# Mutating a nanobody against a Gp49-like protein

The target is a phage-derived Gp49-like protein from Bacteroidales, or possibly one domain of it: MCYICTMEKEIRETYHSEEYDKYYNCLDEKIKAKYDYVESIIKTQYVVNKKFVKILEGTEFYEARVSVGTNEYRTIIFAIDARSFMESKRVIFLNSFLKKDTKQYKGEIEIARHIMNKYIVEDNDND

The starting binder is a nanobody of 113 residues: DVQLQASGGGSVQAGGSLRLSCVASQNVDDFLTVGWYRQVPGSQRERVALIVNNYPFYAGSVEGRFTISRDNAKNSIYLQMNNLKPEDSAVYYCRAKDDGSYWGQGTQVTVSS

This is the structural model for those sequences.
Amino acid sequence: MCYICTMEKEIRETYHSEEYDKYYNCLDEKIKAKYDYVESIIKTQYVVNKKFVKILEGTEFYEARVSVGTNEYRTIIFAIDARSFMESKRVIFLNSFLKKDTKQYKGEIEIARHIMNKYIVEDNDND
Amino acid sequence: DVQLQASGGGSVQAGGSLRLSCVASQNVDDFLTVGWYRQVPGSQRERVALIVNNYPFYAGSVEGRFTISRDNAKNSIYLQMNNLKPEDSAVYYCRAKDDGSYWGQGTQVTVSS
């Protein structure tokens, strides 16, 4: 086994919306550490377990999943450069929230769409 | 080498509708991103509507009025433009992007008061 070849390397680049950063920066350090761990999994693992990332059926998004005690945090994410999360190399974190019930998802998905529309327009580049 | 041919522009009264078409020389499903941009003389090209990873995204100024779609069987991308306003007047360009970026020649849209 090649010891150097087993070093964790990043296979996905992650980007954060301003809205995500504002939410993240207000979290307790214990919760931030769990967020960081799940982001590290997203950045390094080709196949990511559904306990960390799950498709939001009927939408264009996935959710990153963080559990801290009895609290379940969710972050809506989008794979920018591929048709599936597994094949993606570039993922954007859009908005994050504490899950209280499933009725929240409709509103949070609309917020995520608004954020994506903003970034598509504001990234006024030529590529 | 990818070729894109845009058409469907023209003159219309405010409140009217136009449908733009863009025919590609290959299957449009081959591209991760396809879409429409517009340019007014003296300004940079701006994004209007994109399909990214099979999902549509719109500039705020056109959301609710414009609809982007594609037809893979016809190698085509469309922009349905409803409730047109004078500020929508521009040359509209289609674009297809994968590792490279390909542009159509543009089609003029003119909306009069």

The target site includes a helical stretch from Arg113 to Val121, the strand residue Phe78, and loops at Glu60–Phe61, Ile80–Arg83 and Asn124–Asp127. Numbering is sequential along each chain and follows no antibody scheme. All structures and binding outcomes here come from computation, not experiment. Each round mutates the template, the best design so far. Initially this is the starting nanobody, whose position on the target is uncertain.

Round 1. Asparagine replaces Leu32 in the binder's CDR1 loop, and tyrosine replaces Asn53 in CDR2. Predicted binding is worse than that of the template. One mutation removes a hydrophobic side chain and the other adds a large ring, but neither design docks reliably, so no contact explains the decline.

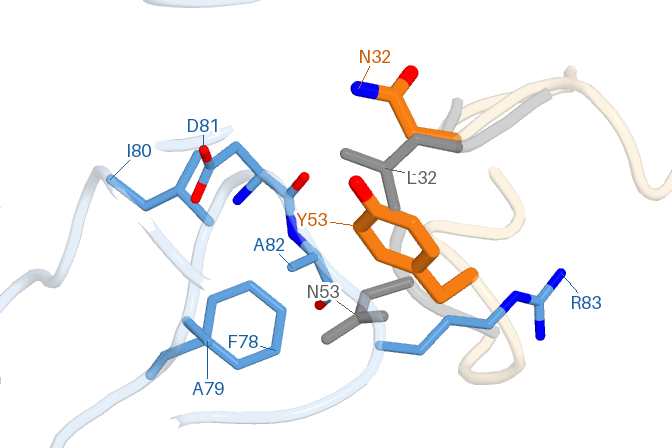
Asparagine in place of Leu32 and tyrosine in place of Asn53, with target Phe78 to Arg83; old side chains are gray, new ones orange and target residues blue. The close-ups each come from a single predicted structure, whose polar contacts are dashed; a bond that most other predictions lack is treated as absent in the text.

Round 2. Alanine in place of Val52, in CDR2, is expected to make the binder inferior to the template. Alanine offers less nonpolar surface, although the binding position remains too uncertain to show whether that matters.

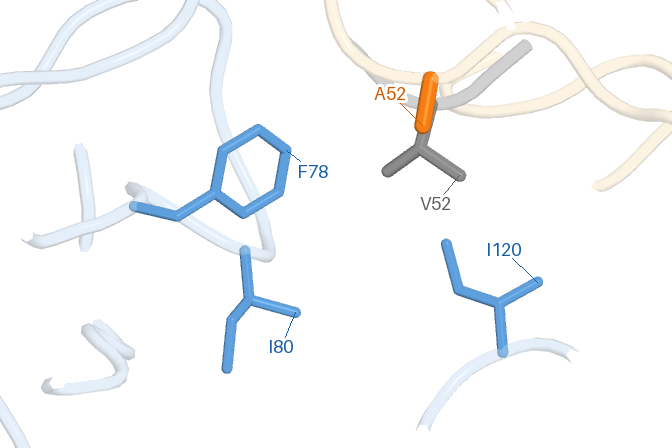
Alanine in place of Val52, with target Phe78, Ile80 and Ile120.

Round 3. With valine in place of both Phe57 in CDR2 and Arg95 in CDR3, the binder is predicted to bind less well. An aromatic ring and a positive charge disappear together, and no dependable complex is available to separate their effects.

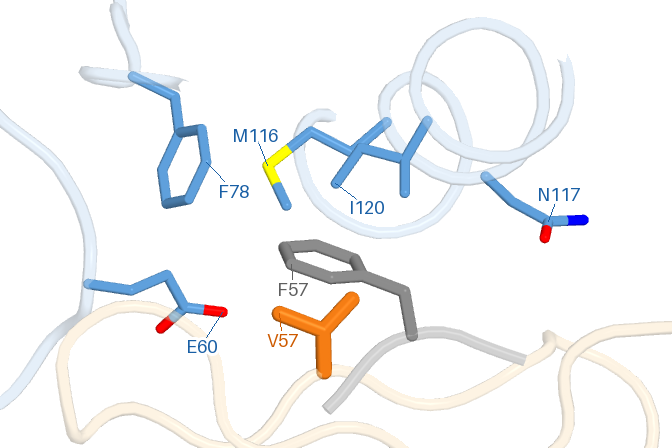
Valine in place of Phe57, with target Glu60, Phe78, Met116, Asn117 and Ile120.

Round 4. Methionine takes the place of Leu32, and modelled binding falls below the template's. The docking is still unresolved. Because methionine is also hydrophobic, the result suggests that leucine's branched shape or lower flexibility may matter.

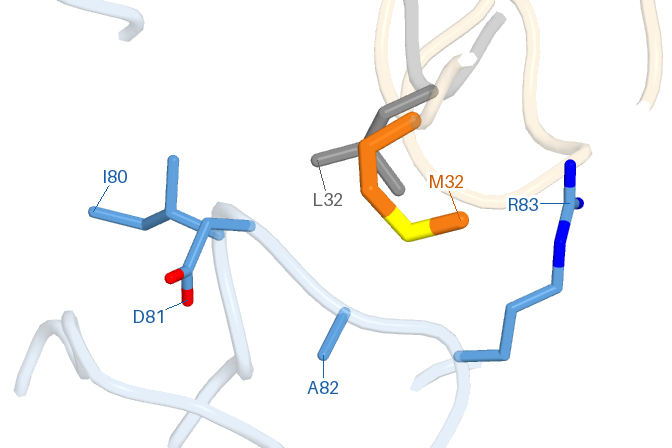
Methionine in place of Leu32, with target Ile80 to Arg83.

Round 5. Glutamate in place of Ala59, in CDR2, gives a binder predicted to be inferior to the template. It adds length and negative charge, but the models settle on no interface that could explain the loss.

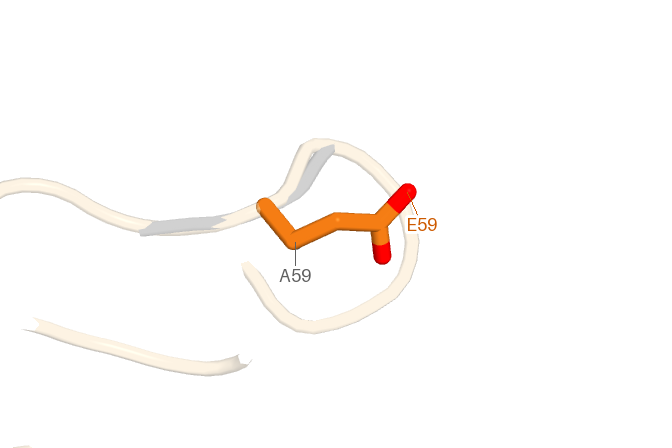
Glutamate in place of Ala59, with the old binder overlaid on the new pose and no target residue near enough to draw.

Round 6. With asparagine in place of Tyr58, also in CDR2, the binder is expected to hold the target less well. A small amide succeeds a broad ring, and whether the cost arises at the interface or within the nanobody is unclear.

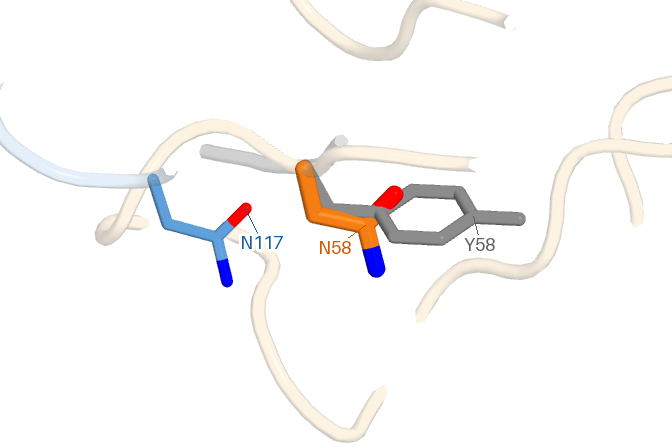
Asparagine in place of Tyr58, with target Asn117.

Round 7. Phenylalanine replaces Asp29 in CDR1, and alanine replaces Lys97 in CDR3. Computed binding is worse than the template's. Exchanging these charged residues for nonpolar ones yields no settled complex, and neither mutation can be singled out.

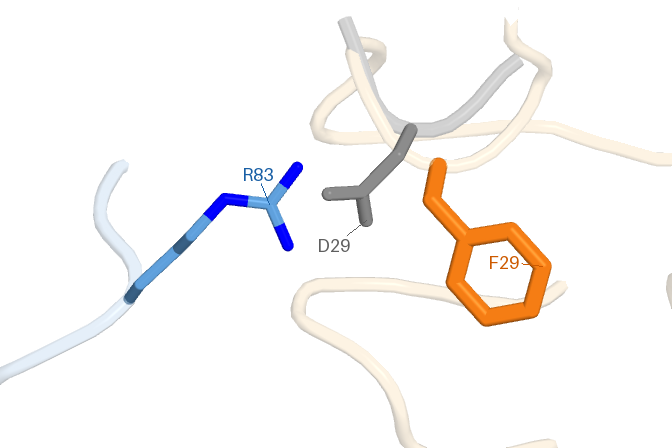
Phenylalanine in place of Asp29, with target Arg83.

Round 8. Arginine in place of Phe31 and glycine in place of Leu32 leave the binder below the template in predicted binding. CDR1 loses adjacent hydrophobic side chains and probably gains flexibility, though its contacts remain undefined.

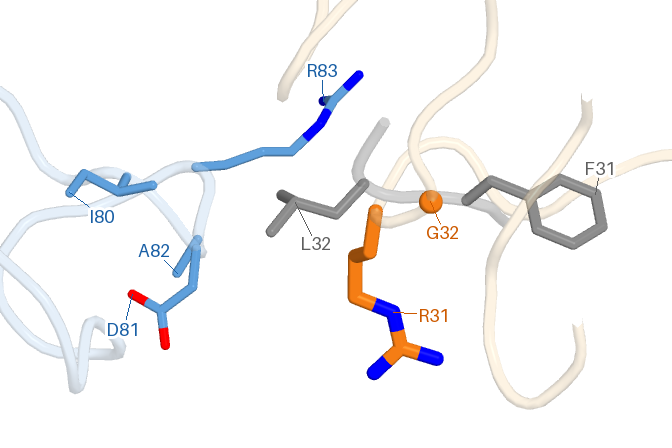
Arginine in place of Phe31 and glycine in place of Leu32, with target Ile80 to Arg83.

Round 9. With asparagine in place of Leu32 and isoleucine in place of Tyr58, the binder is predicted to bind more weakly. The result agrees with earlier replacements at both positions, but again there is no trustworthy pose to interpret.

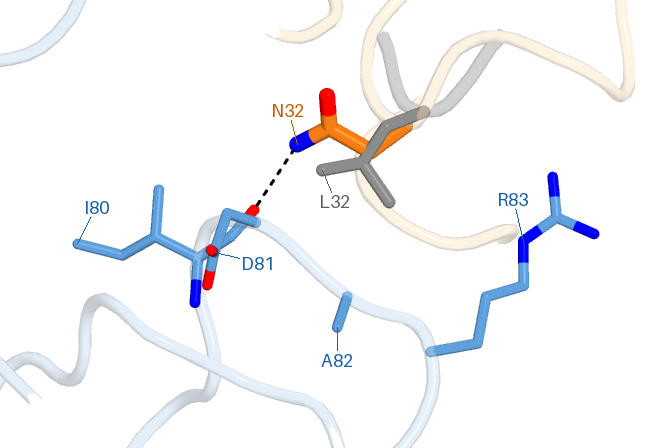
Asparagine in place of Leu32, with target Ile80 to Arg83.

Round 10. Glycine replaces Asn54 and tyrosine replaces Phe57, both in CDR2. Predicted binding is far better than the template's, and this design becomes the new template.

The binder now adopts a defined position. Its Tyr57 lies against target Arg113, Met116, Asn117 and Ile120 and hydrogen-bonds to target Glu60. Tyrosine plausibly suits this spot because its ring covers the helix surface while its hydroxyl, absent from phenylalanine and valine, can reach the acidic side chain. Gly54 has no persistent target contact but may ease the turn of the loop, so the gain belongs to the pair.

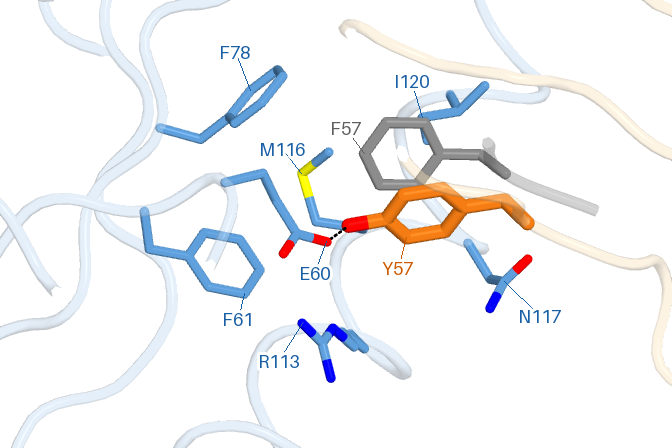
Tyrosine in place of Phe57, with target Glu60, Phe61, Phe78, Arg113, Met116, Asn117 and Ile120.

Round 11. Serine in place of Asn53 is expected to make the binder superior to the template, and the mutation is carried forward.

Asn53 rests against target Arg83 and hydrogen-bonds to its backbone, whereas Ser53 sits against target Phe78. The smaller side chain may let CDR2 settle differently, since other contacts shift too. Binder Tyr37 gains a hydrogen bond and binder Arg47 a salt bridge, both to target Asp125, while Tyr57 trades target Ile120 for Val121. Hydrogen bonds from Arg47 to target Asn117 and from binder Arg95 to target Asn124 are lost.

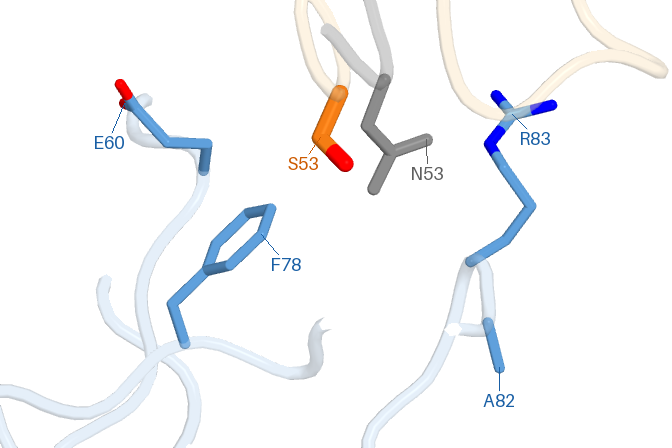
Serine in place of Asn53, with target Glu60, Phe78, Ala82 and Arg83.

Round 12. With threonine in place of Asp30, in CDR1, the binder is predicted to bind about as well as before, and the template stays. Asp30 has no lasting contact with the target, and Thr30 only grazes target Arg83. This peripheral position appears to tolerate the loss of its charge.

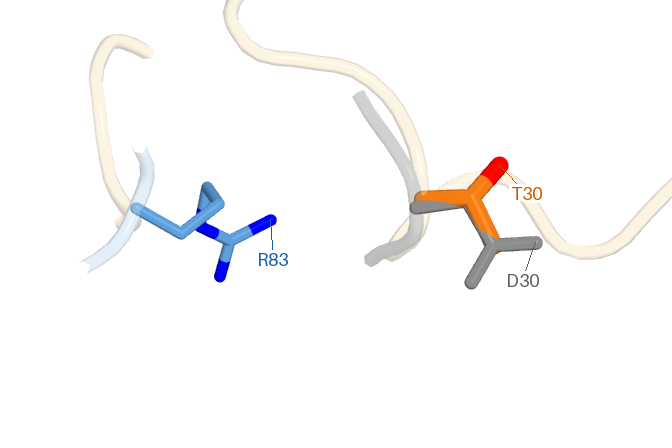
Threonine in place of Asp30, with target Arg83.

Round 13. Serine replaces Thr33 in CDR1, and alanine replaces Ser101 in CDR3. Modelled binding is worse than the template's.

Thr33 brushes target Asn124, a contact Ser33 lacks, and neither residue at 101 engages the target consistently. The larger changes occur elsewhere. Both links to target Asp125 disappear, as does a hydrogen bond from the backbone of binder Phe31 to target Arg83. Tyr37 turns to target Asn124, and Arg47 regains its bond to Asn117. The mutations may act indirectly, through loop positioning.

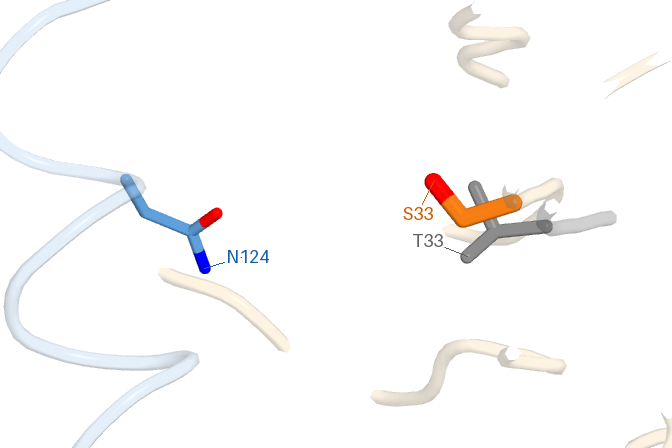
Serine in place of Thr33, with target Asn124.

Round 14. Glycine in place of Leu32 and proline in place of Ser101 make the binder far inferior to the template in predicted binding.

Leu32 nestles against target Asp81 and Ala82, whereas Gly32 only skims Arg83. Pro101 gains a contact with target Asp127. The Phe31 backbone bond and the Asp125 links are again lost, and binder Lys97 approaches the similarly charged target Arg90. New hydrogen bonds to target Asn117, from Arg47 and the Tyr58 backbone, evidently do not compensate. Losing leucine's fit against the loop is a likely cost, consistent with every replacement at 32, although proline may also distort CDR3.

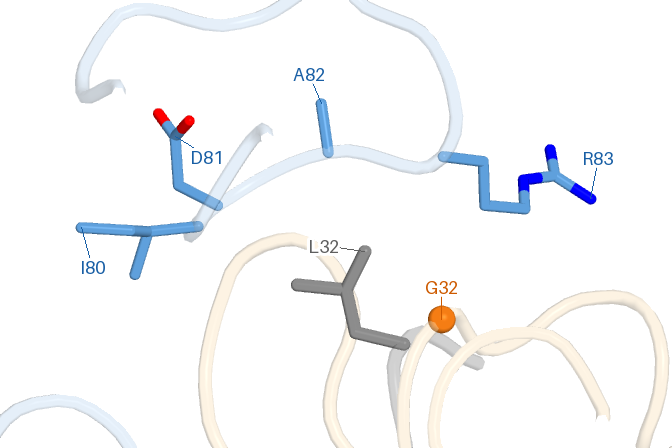
Glycine in place of Leu32, with target Ile80 to Arg83.

Round 15. With tyrosine in place of Val52 and arginine in place of Lys97, the binder is predicted to bind better, and it becomes the template.

Val52 contacts only target Phe78. Tyr52 keeps that contact, extends to target Met116 and Ile120, and hydrogen-bonds to the backbone of target Ile80. It appears to fill a hydrophobic space between strand and helix, which would also fit the poor showing of alanine in round 2. Position 97 merely exchanges a faint contact with target Asn124 for one with Asp127, so Tyr52 is the likelier contributor, though it is not tested alone.

Arg47 leaves target Val121, bonds to Asn117 and joins Tyr57 against Ile120. Both Asp125 links are lost, suggesting that they are dispensable when the helix is well covered.

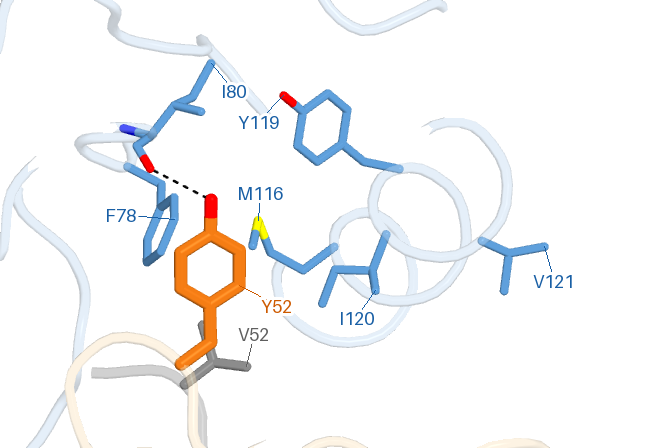
Tyrosine in place of Val52, with target Phe78, Ile80, Met116, Tyr119, Ile120 and Val121.

Round 16. Histidine replaces Tyr58 in CDR2, and arginine replaces Asp99 in CDR3. Computed binding is far worse than the template's.

Either residue at 58 makes only slight contact with target Asn117, and neither residue at 99 has a stable target partner, so direct contacts do not explain the drop. However, Arg47 loses its bond to Asn117, and Tyr57 loses contact with target Arg113. Tyr58 may support these residues, in keeping with rounds 6 and 9, but the charge reversal at 99 could also be responsible.

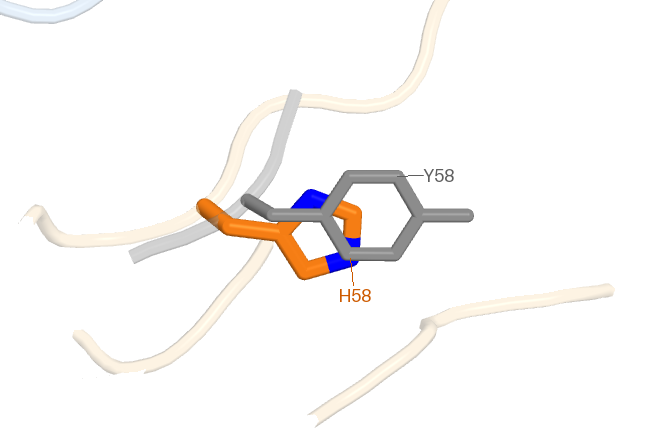
Histidine in place of Tyr58, with no target residue near enough to draw.

The best design overall is that of round 15: DVQLQASGGGSVQAGGSLRLSCVASQNVDDFLTVGWYRQVPGSQRERVALIYSGYPYYAGSVEGRFTISRDNAKNSIYLQMNNLKPEDSAVYYCRARDDGSYWGQGTQVTVSS

It carries Tyr52, Ser53, Gly54, Tyr57 and Arg97 from rounds 10, 11 and 15. Its predicted binding is far better than that of the starting nanobody, and its interface is modelled with moderate confidence.

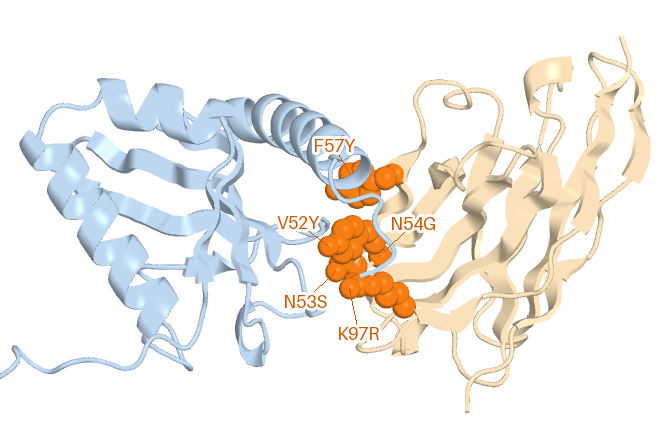
The final complex, with the target pale blue, the binder pale orange and side chains that differ from the start as orange spheres.

Against this target, the predictions favor an interface carried by CDR2, with aromatic side chains that can also form hydrogen bonds. Binder Tyr52 spans target Phe78, Met116 and Ile120 and bonds to the Ile80 backbone. Tyr57 covers the target helix and bonds to Glu60, while Tyr55, never varied, lies against target Glu60 and Arg113. Between these rings, small residues are favored: serine at 53, against target Phe78, and glycine at 54, tested only alongside Tyr57.

Around this core, the models favor leucine at binder position 32, against target Asp81 and Ala82. The backbone of binder Asp29 bonds to target Arg83, and framework Arg47 meets target Asn117 and Ile120. Position 30 accepts either aspartate or threonine.

The predictions argue against shrinking position 52, replacing Leu32 even with methionine, or replacing Tyr58 despite its slight contact. Losing the ring at 57, reversing the charge at 99 and placing proline at 101 also warrant caution, although each is seen only together with another mutation.